Student: The target is a DUF3168 domain-containing protein, with this sequence: MNILPVVPTLRADPNVTALLGNNPLKVFEDIAPTGTAFPYAVWSVVTANPENNLDCAANIDHVSFQIVVYDSNQKRAYDIRAAIRTSLEPYCYVTSIHPNHFERILDTNVFGRGFDANWWLDR

The starting design is a 94-residue minibinder: GIKKIIEFFKDYVKIIIEIEDAGKLKYPRIRRIIHLLRHAIKNLGLKIISMIVSVDSNGNIRIELIAKNADGNFSKSDRRRIRRSFRRLARRLQ

Where do they meet?

Tutor: The binder's third strand pairs, backbone to backbone, with the target stretch from Phe102 to Leu106. The binder's first helix lies against target Ile105 and Leu106, and its Arg38 forms a salt bridge with target Glu103. Every structure and outcome here is a computer prediction, not a measurement.

Student: Does the variant changing Tyr27 to Met bind more tightly or more loosely than the starting design?

Tutor: More tightly, by prediction. Both side chains rest on target Leu106 from the first helix. Flexible methionine may fit against that leucine more easily than a rigid ring, though the contacts alone don't show why. This variant becomes the parent, the best design so far and the base for further edits.

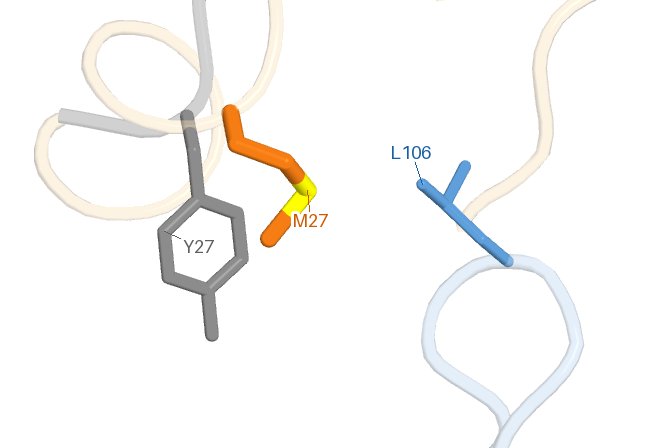
Tyr27 to Met beside target Leu106, with the old side chain gray, the new one orange and the target blue. Only one of the repeated predictions is pictured each time, with dashes for its possible hydrogen bonds; only those that persist from model to model count as bonds in the text.

Student: Does binding rise after Gly45 to Arg with Ile48 to Gly?

Tutor: No, predicted binding falls, and the parent stays. Its loop residue Gly45 has no steady partner, while Ile48 in the pairing strand leans on target His101 and hydrogen-bonds to it through the backbone. The variant cannot be placed reliably, so neither edit can be singled out.

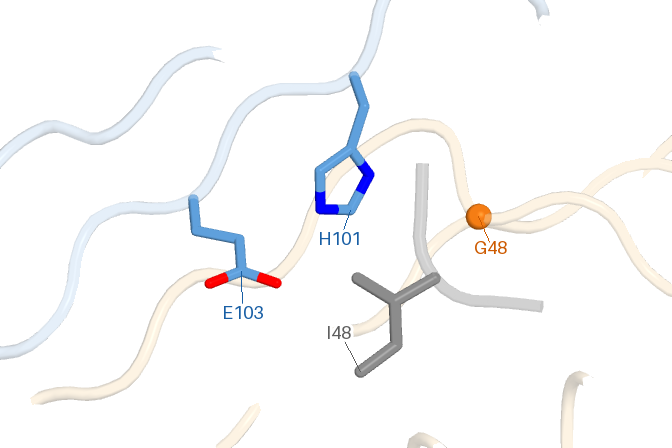
Ile48 to Gly near target His101 and Glu103.

Student: Is binding lost with His39 to Phe, Ile48 to Gly and Ser50 to Glu?

Tutor: No, a gain is predicted, and all three carry forward. Phe39 grazes target Asp30, where histidine had no steady contact. Gly48 gives up the packing on target His101 but keeps the backbone hydrogen bond, and Glu50, like the serine, only brushes the target.

The binder also shifts: its His35 now meets target Ile31, and its Arg38 hydrogen-bonds to target Tyr40 and lies against Tyr70. That reseating may explain the gain, but no single edit can claim it.

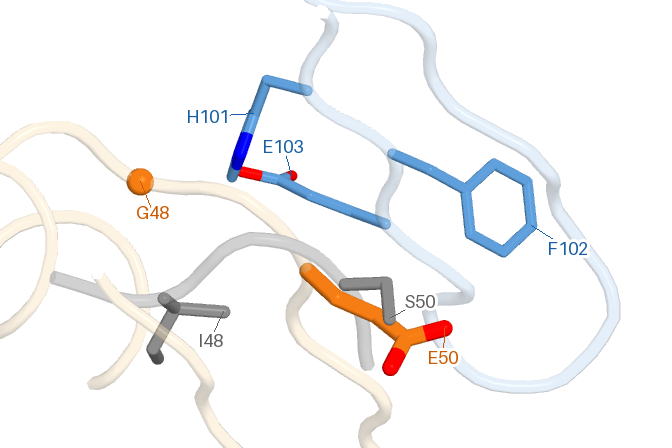
Ile48 to Gly and Ser50 to Glu beside target His101, Phe102 and Glu103.

Student: With Lys42 to Arg and Glu50 to Asp, is binding tighter or looser than the parent's?

Tutor: Far looser in the model, so both are dropped. The parent's helix residue Lys42 lies against target Ser44 and Gln66 and hydrogen-bonds to the backbone of Val45, while its Glu50 skims target His101 and Phe102. The variant has no dependable placement. Both edits preserve charge, which suggests that shape or reach matters at one position at least.

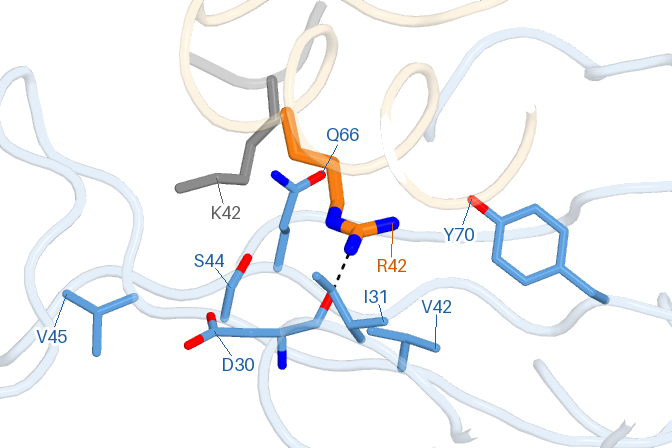
Lys42 to Arg among target residues including Ser44, Val45 and Gln66.

Student: Does binding rise after Lys47 to Tyr?

Tutor: Yes, it is predicted to rise, and Tyr47 is kept. In the pairing strand, lysine makes a salt bridge with target Asp116 and a hydrogen bond to Gln66. Tyrosine surrenders those, stays against target His98 and Pro99, and both touches and hydrogen-bonds to Asp116. A ring tipped with a hydroxyl plausibly suits this partly polar patch, even though binder Lys42 loses its bond to target Val45.

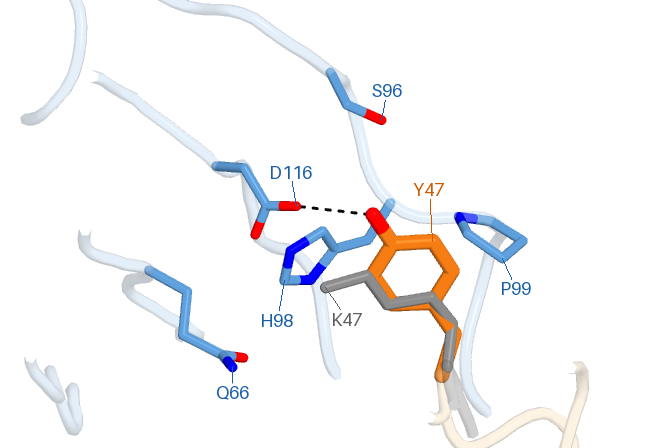
Lys47 to Tyr with target Gln66, His98, Pro99 and Asp116.

Student: Is binding lost with Arg38 to Lys and Ile52 to Trp?

Tutor: Yes, predicted binding declines sharply, and the parent stands. Its Arg38 engages target Tyr40, Tyr70 and Glu103, and its Ile52 sits against target Phe102 and Arg104. No trustworthy arrangement emerges for the variant. Lysine lacks arginine's flat, hydrogen-bonding head, and tryptophan could crowd the paired strands; either might be responsible.

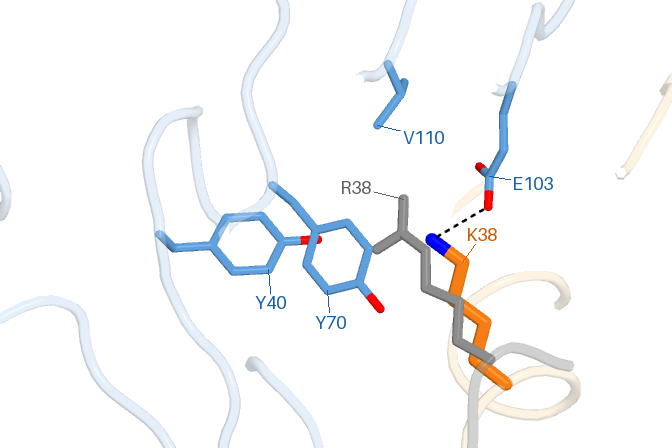
Arg38 to Lys near target Tyr40, Tyr70 and Glu103.

Student: Do Phe39 to Tyr and Ile49 to Asp make binding tighter or looser?

Tutor: Much looser, as computed, so neither is kept. In the parent, Phe39 now rests on target Asp30 and Ile31, while Ile49 covers target Pro99 and pairs with the backbone of Phe102. The variant's position is uncertain. Both edits add polarity where nonpolar side chains meet the target, and shedding water from those groups could be costly.

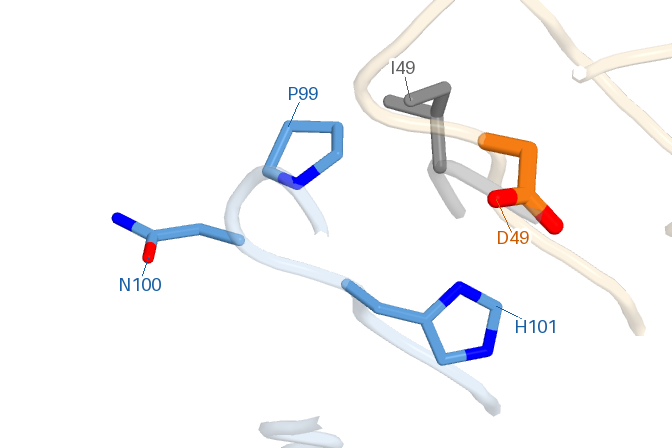
Ile49 to Asp beside target Pro99, Asn100 and His101.

Student: Does binding rise after His35 to Asn with Gly45 to Arg?

Tutor: Yes, modelled binding rises, and both join the parent. In the helix, His35 touches target Ile31 and Ala32; asparagine keeps the Ile31 contact and hydrogen-bonds to the backbone of Ala32. Arg45 gives the loop a contact with target Val46 that glycine lacks. Either could help, and Arg45 is evidently acceptable here despite appearing in an earlier losing pair.

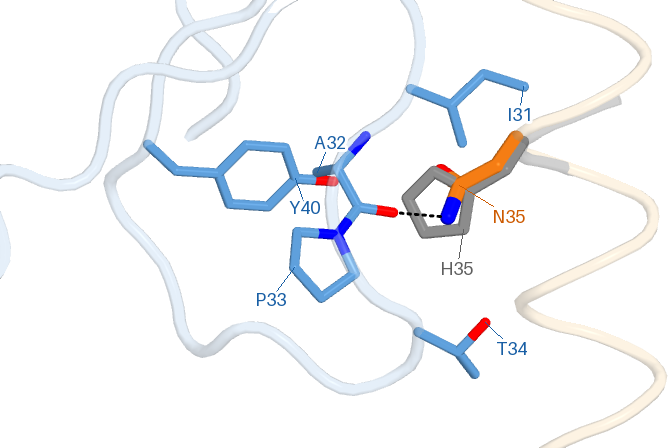
His35 to Asn by target Ile31, Ala32, Pro33 and Thr34.

Student: Is binding lost with Arg45 to Ala and Ile49 to Leu?

Tutor: Yes, a steep decline is predicted, so the parent remains. The binder sits differently, and Ala45 loses the contact with target Val46. Leu49 pairs with the backbone of target Asn100, giving up isoleucine's contacts with Pro99, His101 and Phe102. Isoleucine's branching near the backbone favors strands and may help align this one, but the loop edit could also contribute.

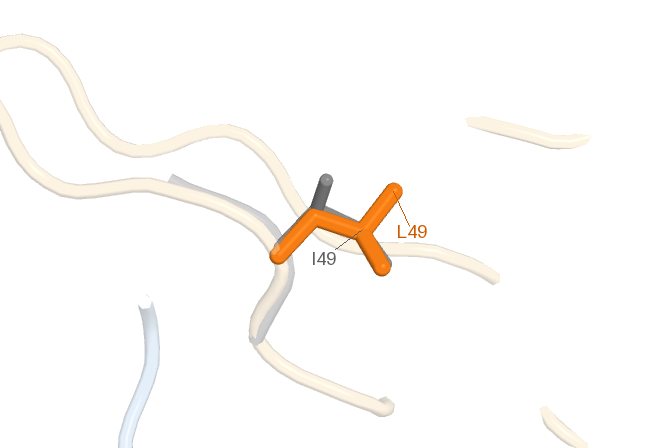
Ile49 to Leu, with the old binder laid onto the new pose and no target residue near enough to draw.

Student: What about Arg38 to Lys, Phe39 to Tyr and Ser54 to Ala: tighter or looser?

Tutor: Far looser, the model predicts, and all three are discarded. The variant finds no convincing fit. The parent's Ser54 only grazes target Leu106, whereas its Arg38 and Phe39 engage target Tyr40, Tyr70, Glu103, Asp30 and Ile31. The two helix edits are the likelier culprits, each having appeared in another large loss, though neither is tested alone.

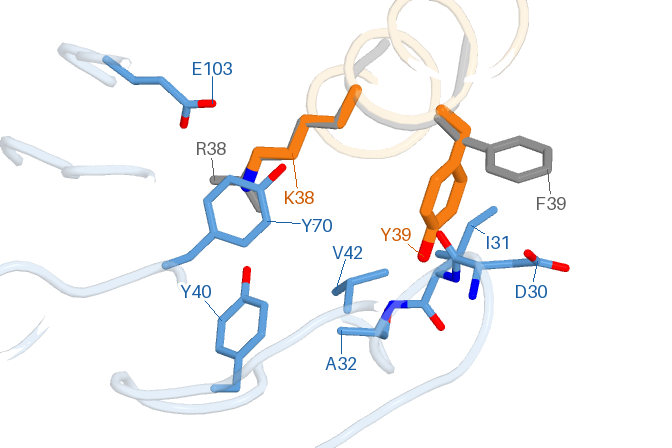
Arg38 to Lys and Phe39 to Tyr, laid onto the parent's pose, with target Asp30, Ile31, Tyr40, Tyr70 and Glu103.

Student: Does binding rise after Met51 to Leu?

Tutor: No, predicted binding stays about flat, and Met51 remains. Either residue lies against target Glu103 and hydrogen-bonds to the backbones of Phe102 and Arg104. Those bonds use the binder's main chain, which probably explains the tolerance. Elsewhere, binder Ile30 gains contact with target Leu106, while binder Ile49 loses its bond to target His101.

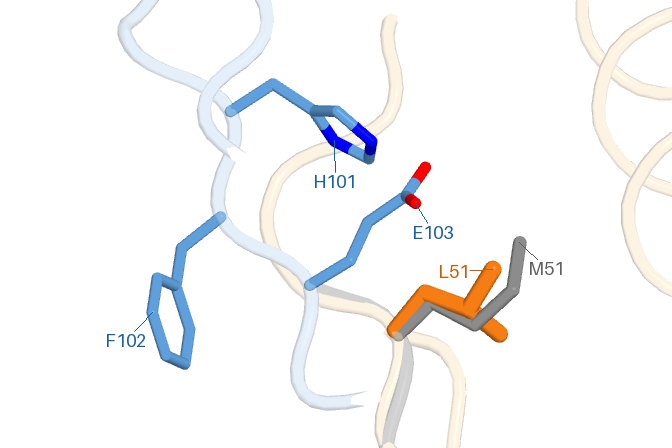
Met51 to Leu alongside target His101, Phe102 and Glu103.

Student: Is binding lost with Ile49 to Arg?

Tutor: No, it is expected to be roughly preserved, and the parent keeps Ile49. Arginine maintains the contacts with target Pro99, His101 and Phe102, adding a hydrogen bond to the backbone of Asn100. So this position needs no branching and can accept a charge. Arginine's long hydrocarbon stem may cover the proline in a way that short aspartate cannot.

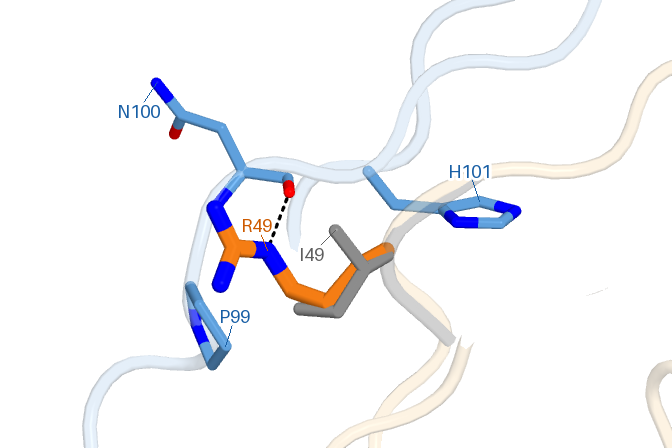
Ile49 to Arg beside target Pro99, Asn100 and His101.

Student: Does Met27 to Arg tighten or loosen binding?

Tutor: Neither; it is predicted to bind about as well, so Met27 stays. Arginine still rests on target Leu106 and adds a salt bridge to Asp107, and binder Ile30 also reaches that leucine. The new bridge may merely repay the cost of drawing both charges away from water.

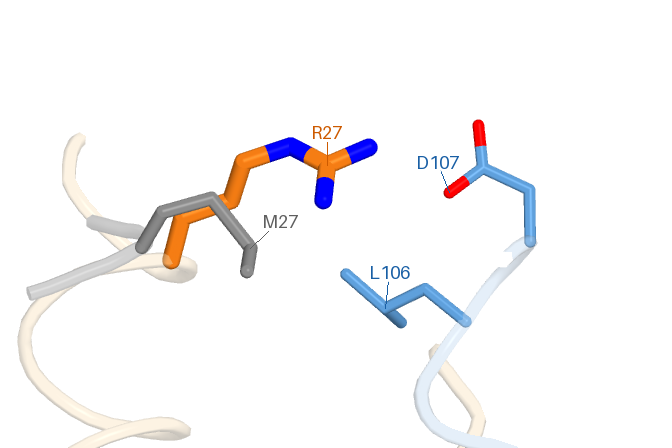
Met27 to Arg with target Leu106 and Asp107.

Student: Does binding rise after Arg38 to Trp and Met51 to Trp?

Tutor: No, computed binding falls a long way, and the parent is unchanged. Its Arg38 and Met51 both meet target Glu103, but the variant cannot be positioned with confidence. Tryptophan cannot replace the salt bridge, and two bulky rings may overcrowd this area, although their effects can't be separated.

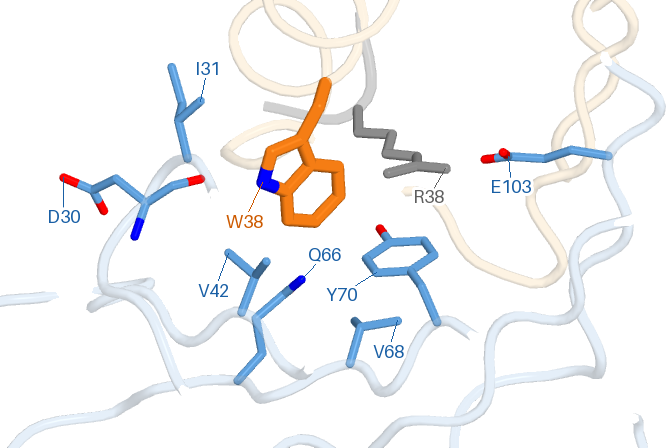
Arg38 to Trp, laid onto the parent's pose, among target residues including Val42, Tyr70 and Glu103.

Student: Is binding lost with Lys42 to Met and Arg45 to His?

Tutor: No, the prediction is a gain, and both are kept. Met42 loses lysine's hydrogen bond to target Ser44, but extends its packing from Ser44 and Gln66 to Val42 and Trp43, and its backbone hydrogen-bonds to Gln66. Binder His45 stays on target Val46 and adds a hydrogen bond to Asp116. An uncharged chain may suit that face of the target's strands, though the credit belongs to the pair.

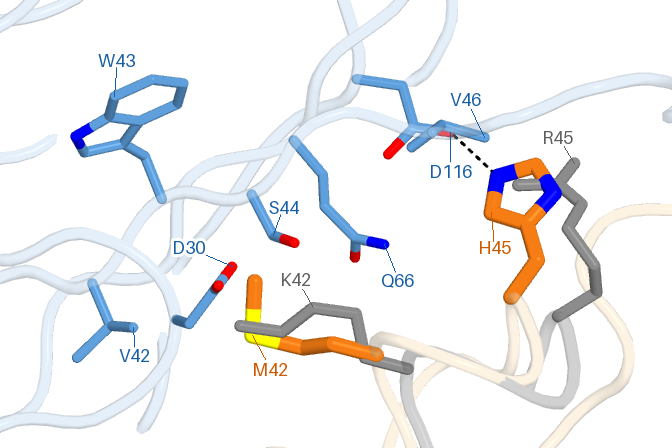
Lys42 to Met and Arg45 to His with target Val42, Trp43, Ser44, Val46, Gln66 and Asp116.

Student: Is binding tighter or looser with Val55 to Ala?

Tutor: Neither; modelled binding is about the same, and Val55 stays. In this parent the strand's valine only brushes target Leu106, as does alanine, so there is probably little to lose by trimming it.

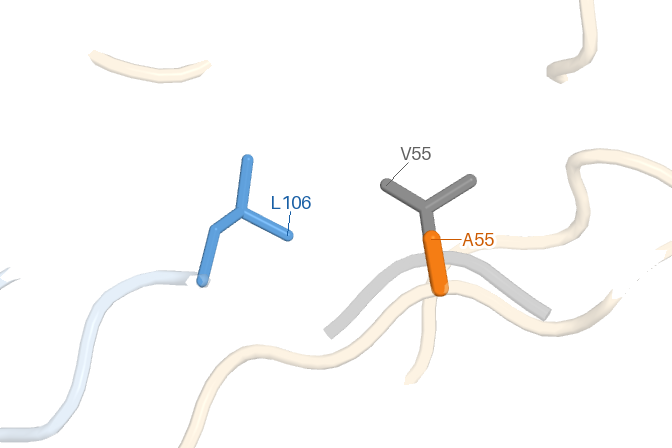
Val55 to Ala near target Leu106.

Student: Which design comes out best overall?

Tutor: The one combining Met27, Asn35, Phe39, Met42, His45, Tyr47, Gly48 and Glu50. It is predicted to bind far better than the start, with a confidently modelled interface. Its sequence is: GIKKIIEFFKDYVKIIIEIEDAGKLKMPRIRRIINLLRFAIMNLHLYGIEMIVSVDSNGNIRIELIAKNADGNFSKSDRRRIRRSFRRLARRLQ

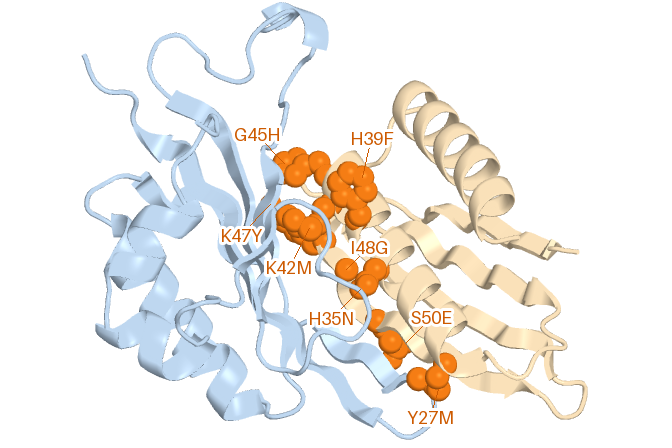
The whole final complex, with the target pale blue, the binder pale orange and side chains that differ from the start as orange spheres.

Student: What does this target want from a binder?

Tutor: The predictions favor a strand whose backbone, at positions 48, 49, 51 and 53, bonds along target His101 to Leu106. Its side chains supply packing: isoleucine or arginine at 49, methionine or leucine at 51, and nonpolar Ile52 and Val53. Nearby, they favor rings that can also hydrogen-bond to target Asp116, as Tyr47 and His45 do.

On the helix, the favored design has Arg38 joining target Tyr40, Tyr70 and Glu103, a small amide at 35, and nonpolar side chains at 27, 34, 39 and 42, though arginine also serves at 27. Only Met27 and Tyr47 show their benefit as single edits.

The predictions argue against replacing Arg38, putting tryptophan at 51 or 52, or using Tyr39, Asp49, Leu49 with Ala45, or Arg42 with Asp50, although all these warnings come from combined edits. Seemingly conservative swaps can carry a large predicted cost here, while an extra salt bridge or hydrogen bond need not bring any gain.